Mutating an antibody Fv against a helix-turn-helix DNA binding protein

Target, a helix-turn-helix DNA binding protein: MSESISERVAANVRAEAARAKLSQKHIAVALGLSQSSANRRWLGVTPINVDELYALADSFGVPVTTLLPDDTRARVKSA

Starting Fv, with heavy (H:) and light (L:) chains each numbered sequentially: VH: QITLKESGPTLVKPTQTLTLTCTFSGFSVSSNNFRASWIRQPPGKALEWLALIWFDDIKRNNPSLKSRLTVTKDTSKNQVVLTMTNMDPVDTATYYCARMDYSSDKYYWGQGTLVTVSS VL: DIQMTQSPSSLSTSVGDRVTITCRASQGIRSYFAWYQQKPGKAPKLLIYEASSLASGVASRFSGSGSGTDFTFTISSLQPEDVATYFCQQYYKIPWTFGQGTKLEIK

Structure prediction before any mutation:
Amino acid sequence: MSESISERVAANVRAEAARAKLSQKHIAVALGLSQSSANRRWLGVTPINVDELYALADSFGVPVTTLLPDDTRARVKSA
Amino acid sequence: QITLKESGPTLVKPTQTLTLTCTFSGFSVSSNNFRASWIRQPPGKALEWLALIWFDDIKRNNPSLKSRLTVTKDTSKNQVVLTMTNMDPVDTATYYCARMDYSSDKYYWGQGTLVTVSS
Amino acid sequence: DIQMTQSPSSLSTSVGDRVTITCRASQGIRSYFAWYQQKPGKAPKLLIYEASSLASGVASRFSGSGSGTDFTFTISSLQPEDVATYFCQQYYKIPWTFGQGTKLEIK
């Protein structure tokens, strides 16, 4: 499904949280946000900003690139 | 500069409880992104992950040892503490604390401490 | 639990040779996968994370590839200081699990 970049980032955050068995509550604490503010980022309604994205990657212990959308044009390099 | 150091007894008798501490230098266990693992390695054998604790006090134990393990933080001493009950000679291993963080160059292991369980 | 099956269990080869070690996961782990080097009496040293990313300060003769279930570690030209045990690890799901190791020796 074609989604905005912000929605794709949110989907990757949700997938990463599920893999690590972490809840949205963990995300709220990691970002220092209220439950409602964290929920809007979790759903992709409010874009996750760069500082927040790095904080989430650090919280998960993964490279920030794990949370970024795959760039299929960059991956299909014309070499 | 972050370092981790395990400390505790090197010899434990069967049935006793092992308590190990991991002391962090250069990083606070109170940080919003803190997490730490305990890992052991019996002599000549594979590494075995034991437990994980996050900054928000979420804890995960290896299911094979779940009832025997307790992991806690001591923020006043900047330490993580592992308690393992009912020790047996098969638990003889080098015990490591680690922060495995691939988000940057922050993947750290302590030097390890050999714990021998013997009568 | 995700089992990590490493092959071979030991390997003896000559300085300058290419070394290849494989690791297979019992289920898909995407690229949540690492290779470690361990010398006797020392803590493990991370060589490769995310299946193919070289850890900071690690020599370029080390490389990794694969995703999903099948992963490969390569030393392009073996050096004397590479004598060690090498093992893989998945960090996709708890409990995190490690391969049994490959002991690398020089003939």

All structures and binding outcomes here are computed predictions, not measurements.

1. Q: Is L:Y32W/L:Y92F predicted to raise binding? A: No, it is expected to lower it sharply. In the starting design, L:Y32 hydrogen-bonds to target E16 and rests against E16 and R19, while L:Y92 holds R19 through packing and a backbone hydrogen bond. The candidate has no reliable pose. Phenylalanine could keep a backbone bond, so the lost L:Y32 hydroxyl is the likelier cause, though the pair leaves this open.

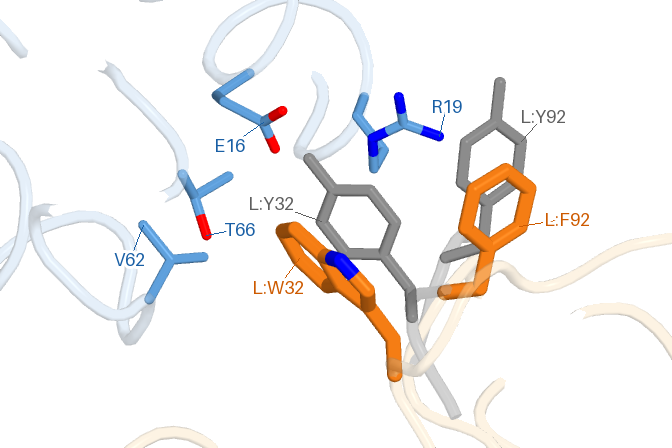
L:Y32W/L:Y92F near target E16 and R19, with old side chains gray, new ones orange and target residues blue. Dashes in these pictures mark polar contacts in a single prediction; some don't hold up in repeat predictions, and the text doesn't count them.

2. Q: Were the binder to carry H:R60W/L:I94E, how would it fare? A: Likely far worse than the working design, still the starting sequence. H:R60 donates a hydrogen bond to the backbone of target K21, and L:I94 makes no lasting contact. The candidate cannot be placed with confidence. A rigid tryptophan may fail to reach where arginine does, but the new glutamate could also contribute.

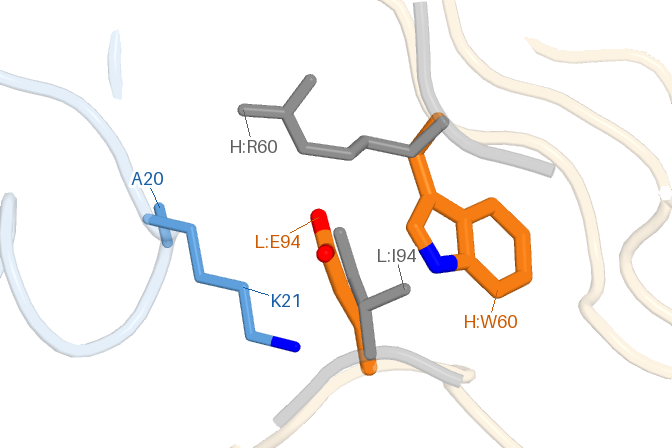
H:R60W/L:I94E beside target A20 and K21.

3. Q: If you try H:D101H/L:Y91L, what do you anticipate? A: A large decline in predicted binding. Histidine removes a negative charge close to target D58, which looks helpful, yet no dependable complex emerges. L:Y91 bonds to target R19 through its backbone, and its ring may support that loop shape. Neither mutation can be blamed alone.

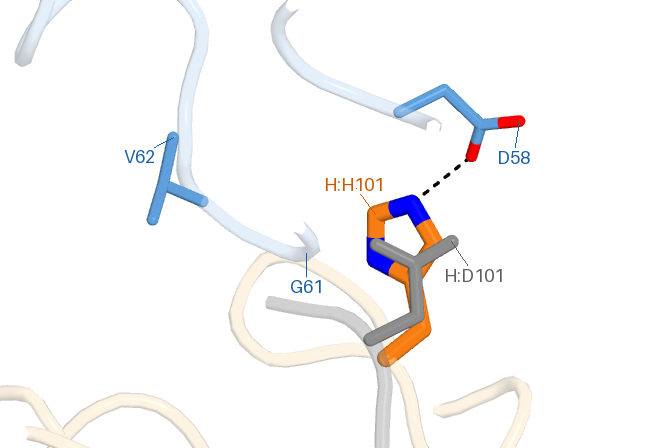
H:D101H with target D58, G61 and V62.

4. Q: Does H:Y102R/L:Y32S raise modelled binding? A: No, it falls steeply. H:Y102 lies against target P63 and shares a backbone hydrogen bond with G61, while L:Y32 covers target E16 and R19. The new contacts are uncertain, but flexible arginine and short serine are plausibly poor substitutes for these flat packing surfaces.

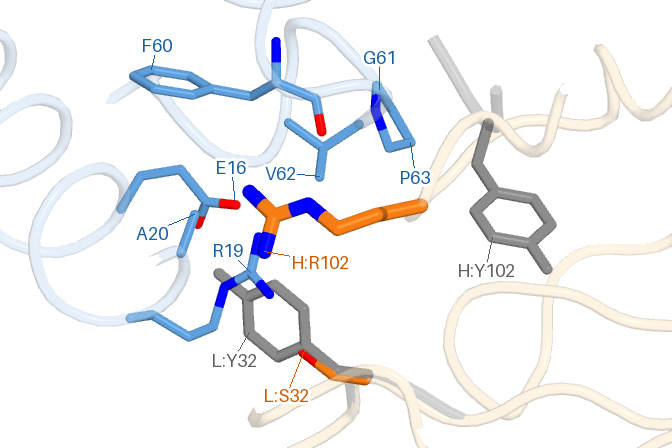
H:Y102R/L:Y32S laid onto the earlier design's pose, with target E16, R19, G61 and P63.

5. Q: How would a binder with H:R35L/L:E50Y compare with the working design? A: It is expected to be much worse, and its placement is unresolved. H:R35 hydrogen-bonds to the backbone of target D58 and S59, which a leucine side chain cannot do. L:E50 sits against target P63, where tyrosine may be too bulky. Either could account for the loss.

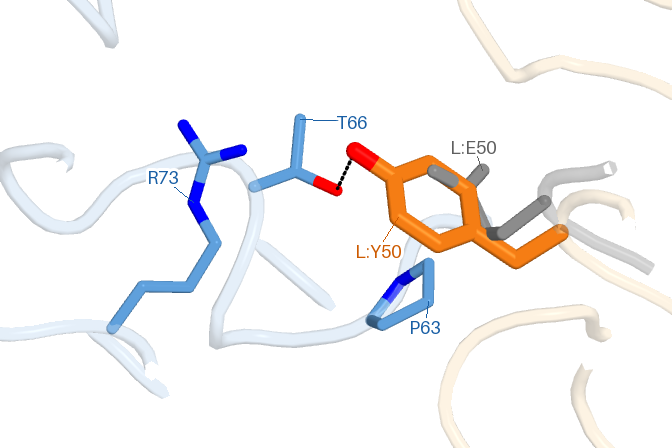
L:E50Y with target P63, T66 and R73.

6. Q: What would you expect from H:D56G/H:I58R? A: A large drop in computed binding, with no convincing pose. In the second heavy-chain loop, H:D56 hydrogen-bonds to target H26, and H:I58 packs against target L22 and H26. Glycine gives up the bonding side chain and arginine puts charge on a partly nonpolar patch, so both may hurt.

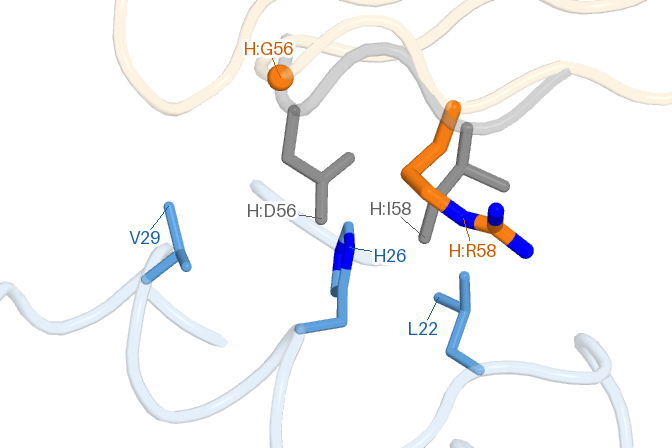
H:D56G/H:I58R overlaid on the earlier design's pose, with target L22, H26 and V29.

7. Q: Is H:D101R predicted to strengthen binding? A: No, modelled binding is about flat, and the mutation is not kept. Arginine replaces the like-charge pairing with target D58 by packing and a salt bridge. Meanwhile H:R35 trades its bond to the target backbone at D58 for one at F60, H:W54 bonds to the backbone of target S59, and L:Y32 reaches target V62. These attractive-looking contacts do not explain the unchanged outcome.

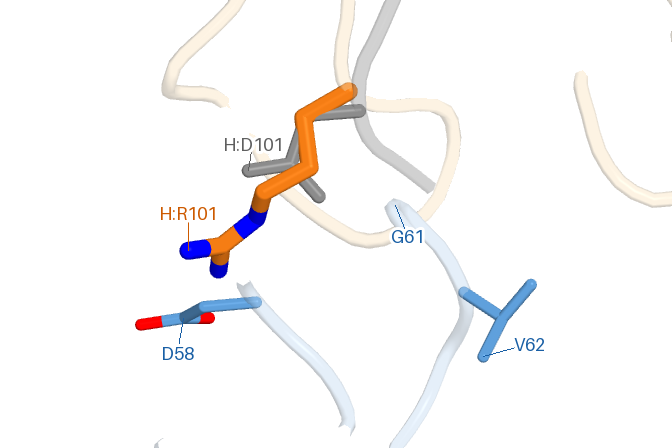
H:D101R beside target D58, G61 and V62.

8. Q: Were the binder to carry H:D101S/H:S104R, how would it fare? A: Likely better, and this becomes the working design. H:S101 only grazes target D58 and G61, and H:104 makes no steady contact as serine or arginine. H:W54 gains a bond to the backbone of target S59, while H:R35 loses its bond to target D58. A less negative third heavy-chain loop may suit the region around D58, but H:D101R also shifts the charge without benefit, so charge alone is an incomplete explanation. The credit belongs to the pair.

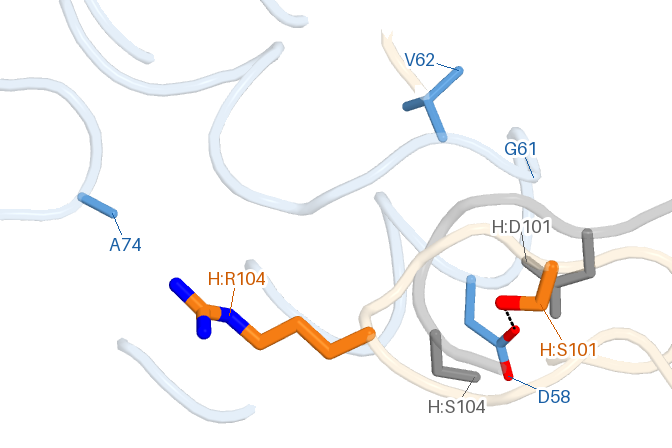
H:D101S/H:S104R with target D58, G61, V62 and A74.

9. Q: If you try L:Y32F, what do you anticipate? A: A decline in predicted binding. The ring still packs against target E16 and R19, and also meets V62, but the hydrogen bond to E16 disappears with the hydroxyl. L:R30 gains a salt bridge to target E16 while nearing the like-charged R19. This single mutation suggests that the hydroxyl itself matters.

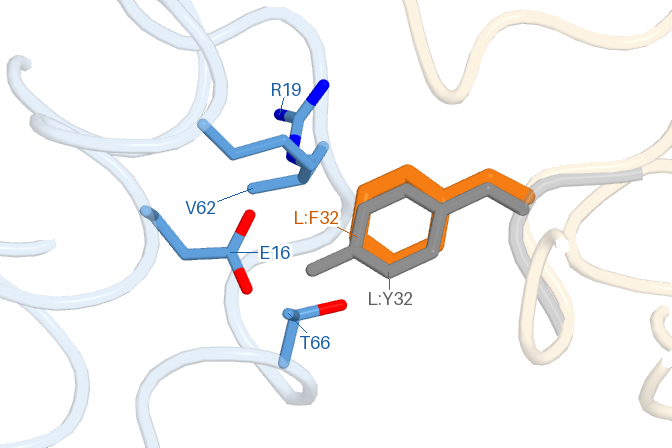
L:Y32F among target E16, R19 and V62.

10. Q: Does L:Y32W/L:E50D raise computed binding? A: No, it drops heavily, leaving no trustworthy pose. In the working design, L:E50 touches target P63 and hydrogen-bonds to T66, which the shorter aspartate may not reach. Tryptophan again removes the hydroxyl that L:Y32 offers target E16, and its larger ring may fit poorly.

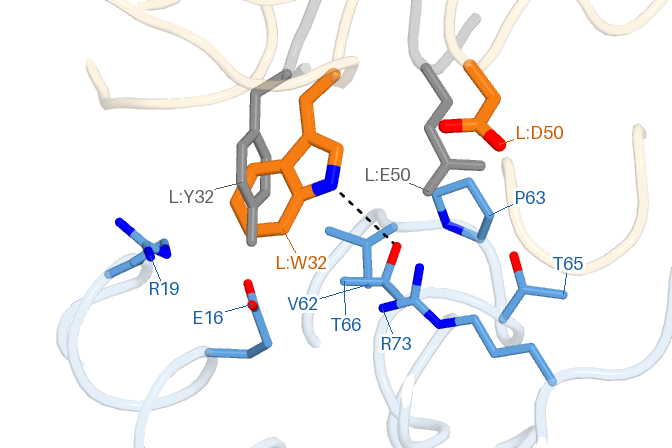
L:Y32W/L:E50D with target E16, R19, P63 and T66.

11. Q: How would H:R35M/L:Y32E fare relative to the working design? A: Likely far worse, with no settled binding geometry. Methionine cannot reproduce the hydrogen bond that H:R35 now makes to the backbone of target F60. Glutamate at L:32 removes the ring and would put a negative charge beside target E16. Both are plausible costs.

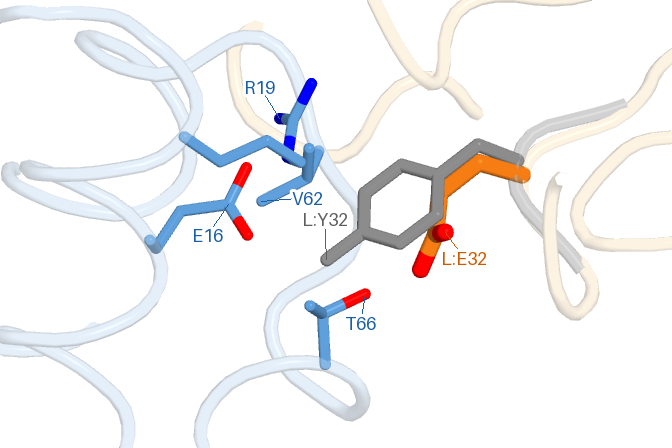
L:Y32E laid onto the earlier design's pose, near target E16, R19 and V62.

12. Q: What outcome would you expect from H:N32D/H:M100W? A: A steep decline in modelled binding. H:N32 rests on target A30 and bonds to its backbone, while H:M100 just brushes target G61. The candidate's own contacts cannot be read reliably. Aspartate lacks asparagine's hydrogen-bond donor and tryptophan may crowd its loop, but their effects are not separated.

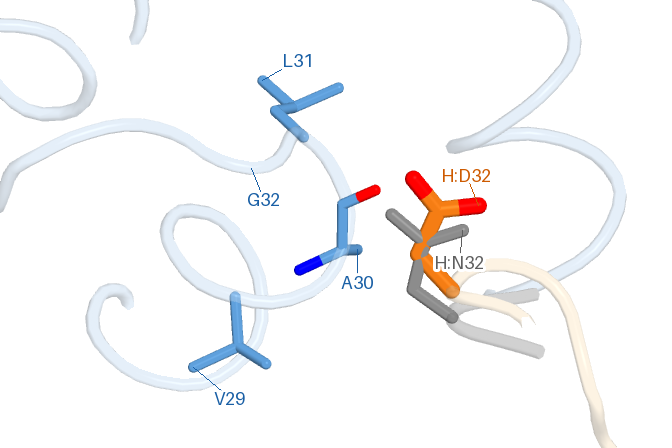
H:N32D beside target V29, A30, L31 and G32.

13. Q: Is H:S31A/H:D105S predicted to raise binding? A: No, it stays about level, and the working design is unchanged. These positions, in the first and third heavy-chain loops, make no persistent target contact before or after mutation.

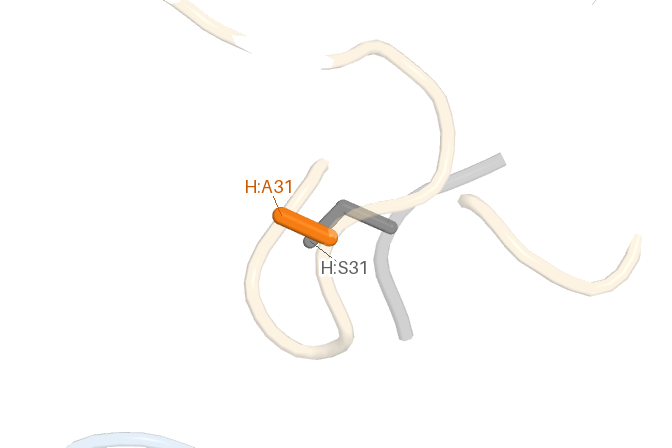
H:S31A, with no target residue close enough to draw.

14. Q: Were the binder to carry H:D105N, how would it fare? A: Likely better than the working design, so the mutation is carried forward. Neither aspartate nor asparagine holds a target contact, leaving the gain unexplained by the interface. Serine also removes this charge, without benefit alongside H:S31A, so asparagine may help through something more specific, such as loop shape.

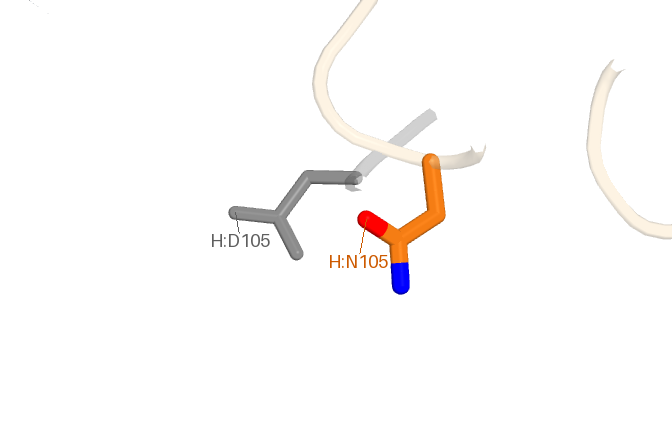
H:D105N, with no target residue near enough to show.

15. Q: If you try L:I94Y/L:W96Y, what do you anticipate? A: An improvement in predicted binding, and both mutations are kept. Neither original residue in this third light-chain loop engages the target steadily. Now L:Y94 packs against target A20 and hydrogen-bonds to its backbone, while L:Y96 skims target R19. Elsewhere, H:R35 gains packing and a backbone bond at target S59, and H:S101 bonds to target D58. The longer reach of L:Y94 is a plausible cause, though it is not tested alone.

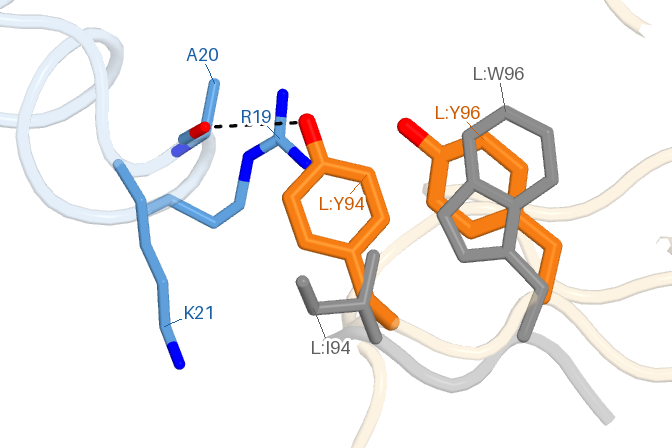
L:I94Y/L:W96Y with target R19, A20 and K21.

The best design overall carries H:D101S/H:S104R/H:D105N/L:I94Y/L:W96Y and is predicted to bind far better than the start, with a confidently modelled interface: VH: QITLKESGPTLVKPTQTLTLTCTFSGFSVSSNNFRASWIRQPPGKALEWLALIWFDDIKRNNPSLKSRLTVTKDTSKNQVVLTMTNMDPVDTATYYCARMSYSRNKYYWGQGTLVTVSS VL: DIQMTQSPSSLSTSVGDRVTITCRASQGIRSYFAWYQQKPGKAPKLLIYEASSLASGVASRFSGSGSGTDFTFTISSLQPEDVATYFCQQYYKYPYTFGQGTKLEIK

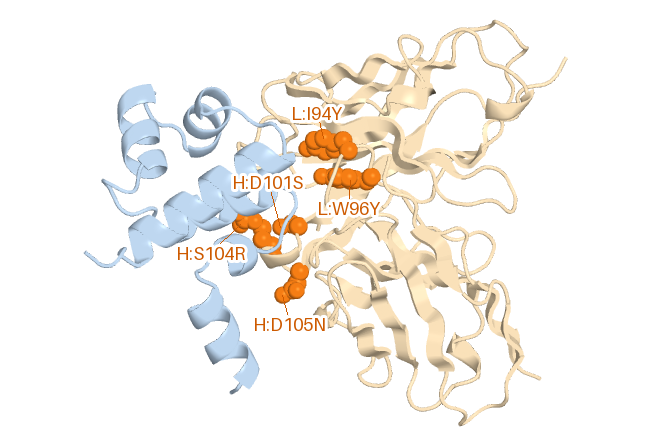
The whole final complex, with the target pale blue, the binder pale orange and side chains that differ from the start as orange spheres.

Around target E16, R19 and A20, the predictions favor tyrosines. The clearest case is L:Y32, which supplies both a packing ring and a hydroxyl. L:Y91 and L:Y92 hold target R19 through their backbones, and L:Y94, introduced with L:Y96, extends the interface to A20.

Around target D58 and S59, they favor hydrogen-bond donors and positive side chains: H:N33, H:R35, H:R99, H:S101 and H:R104, which forms a salt bridge with D58 in the final complex. Asparagine is preferred to aspartate at H:105, despite making no steady contact.

The target patch from L22 to A30 is covered by aromatic and nonpolar H:W54, H:F55 and H:I58, with hydrogen bonds nearby from H:N32, H:D56 and H:R60. Target P63 rests against H:Y102, L:Y49 and L:E50.

The predictions argue against replacing L:Y32 and, less specifically because the evidence comes from paired mutations, against removing the arginines that bond to the target backbone or changing the size or charge of established packing residues. They also caution that a new salt bridge alone need not raise predicted binding.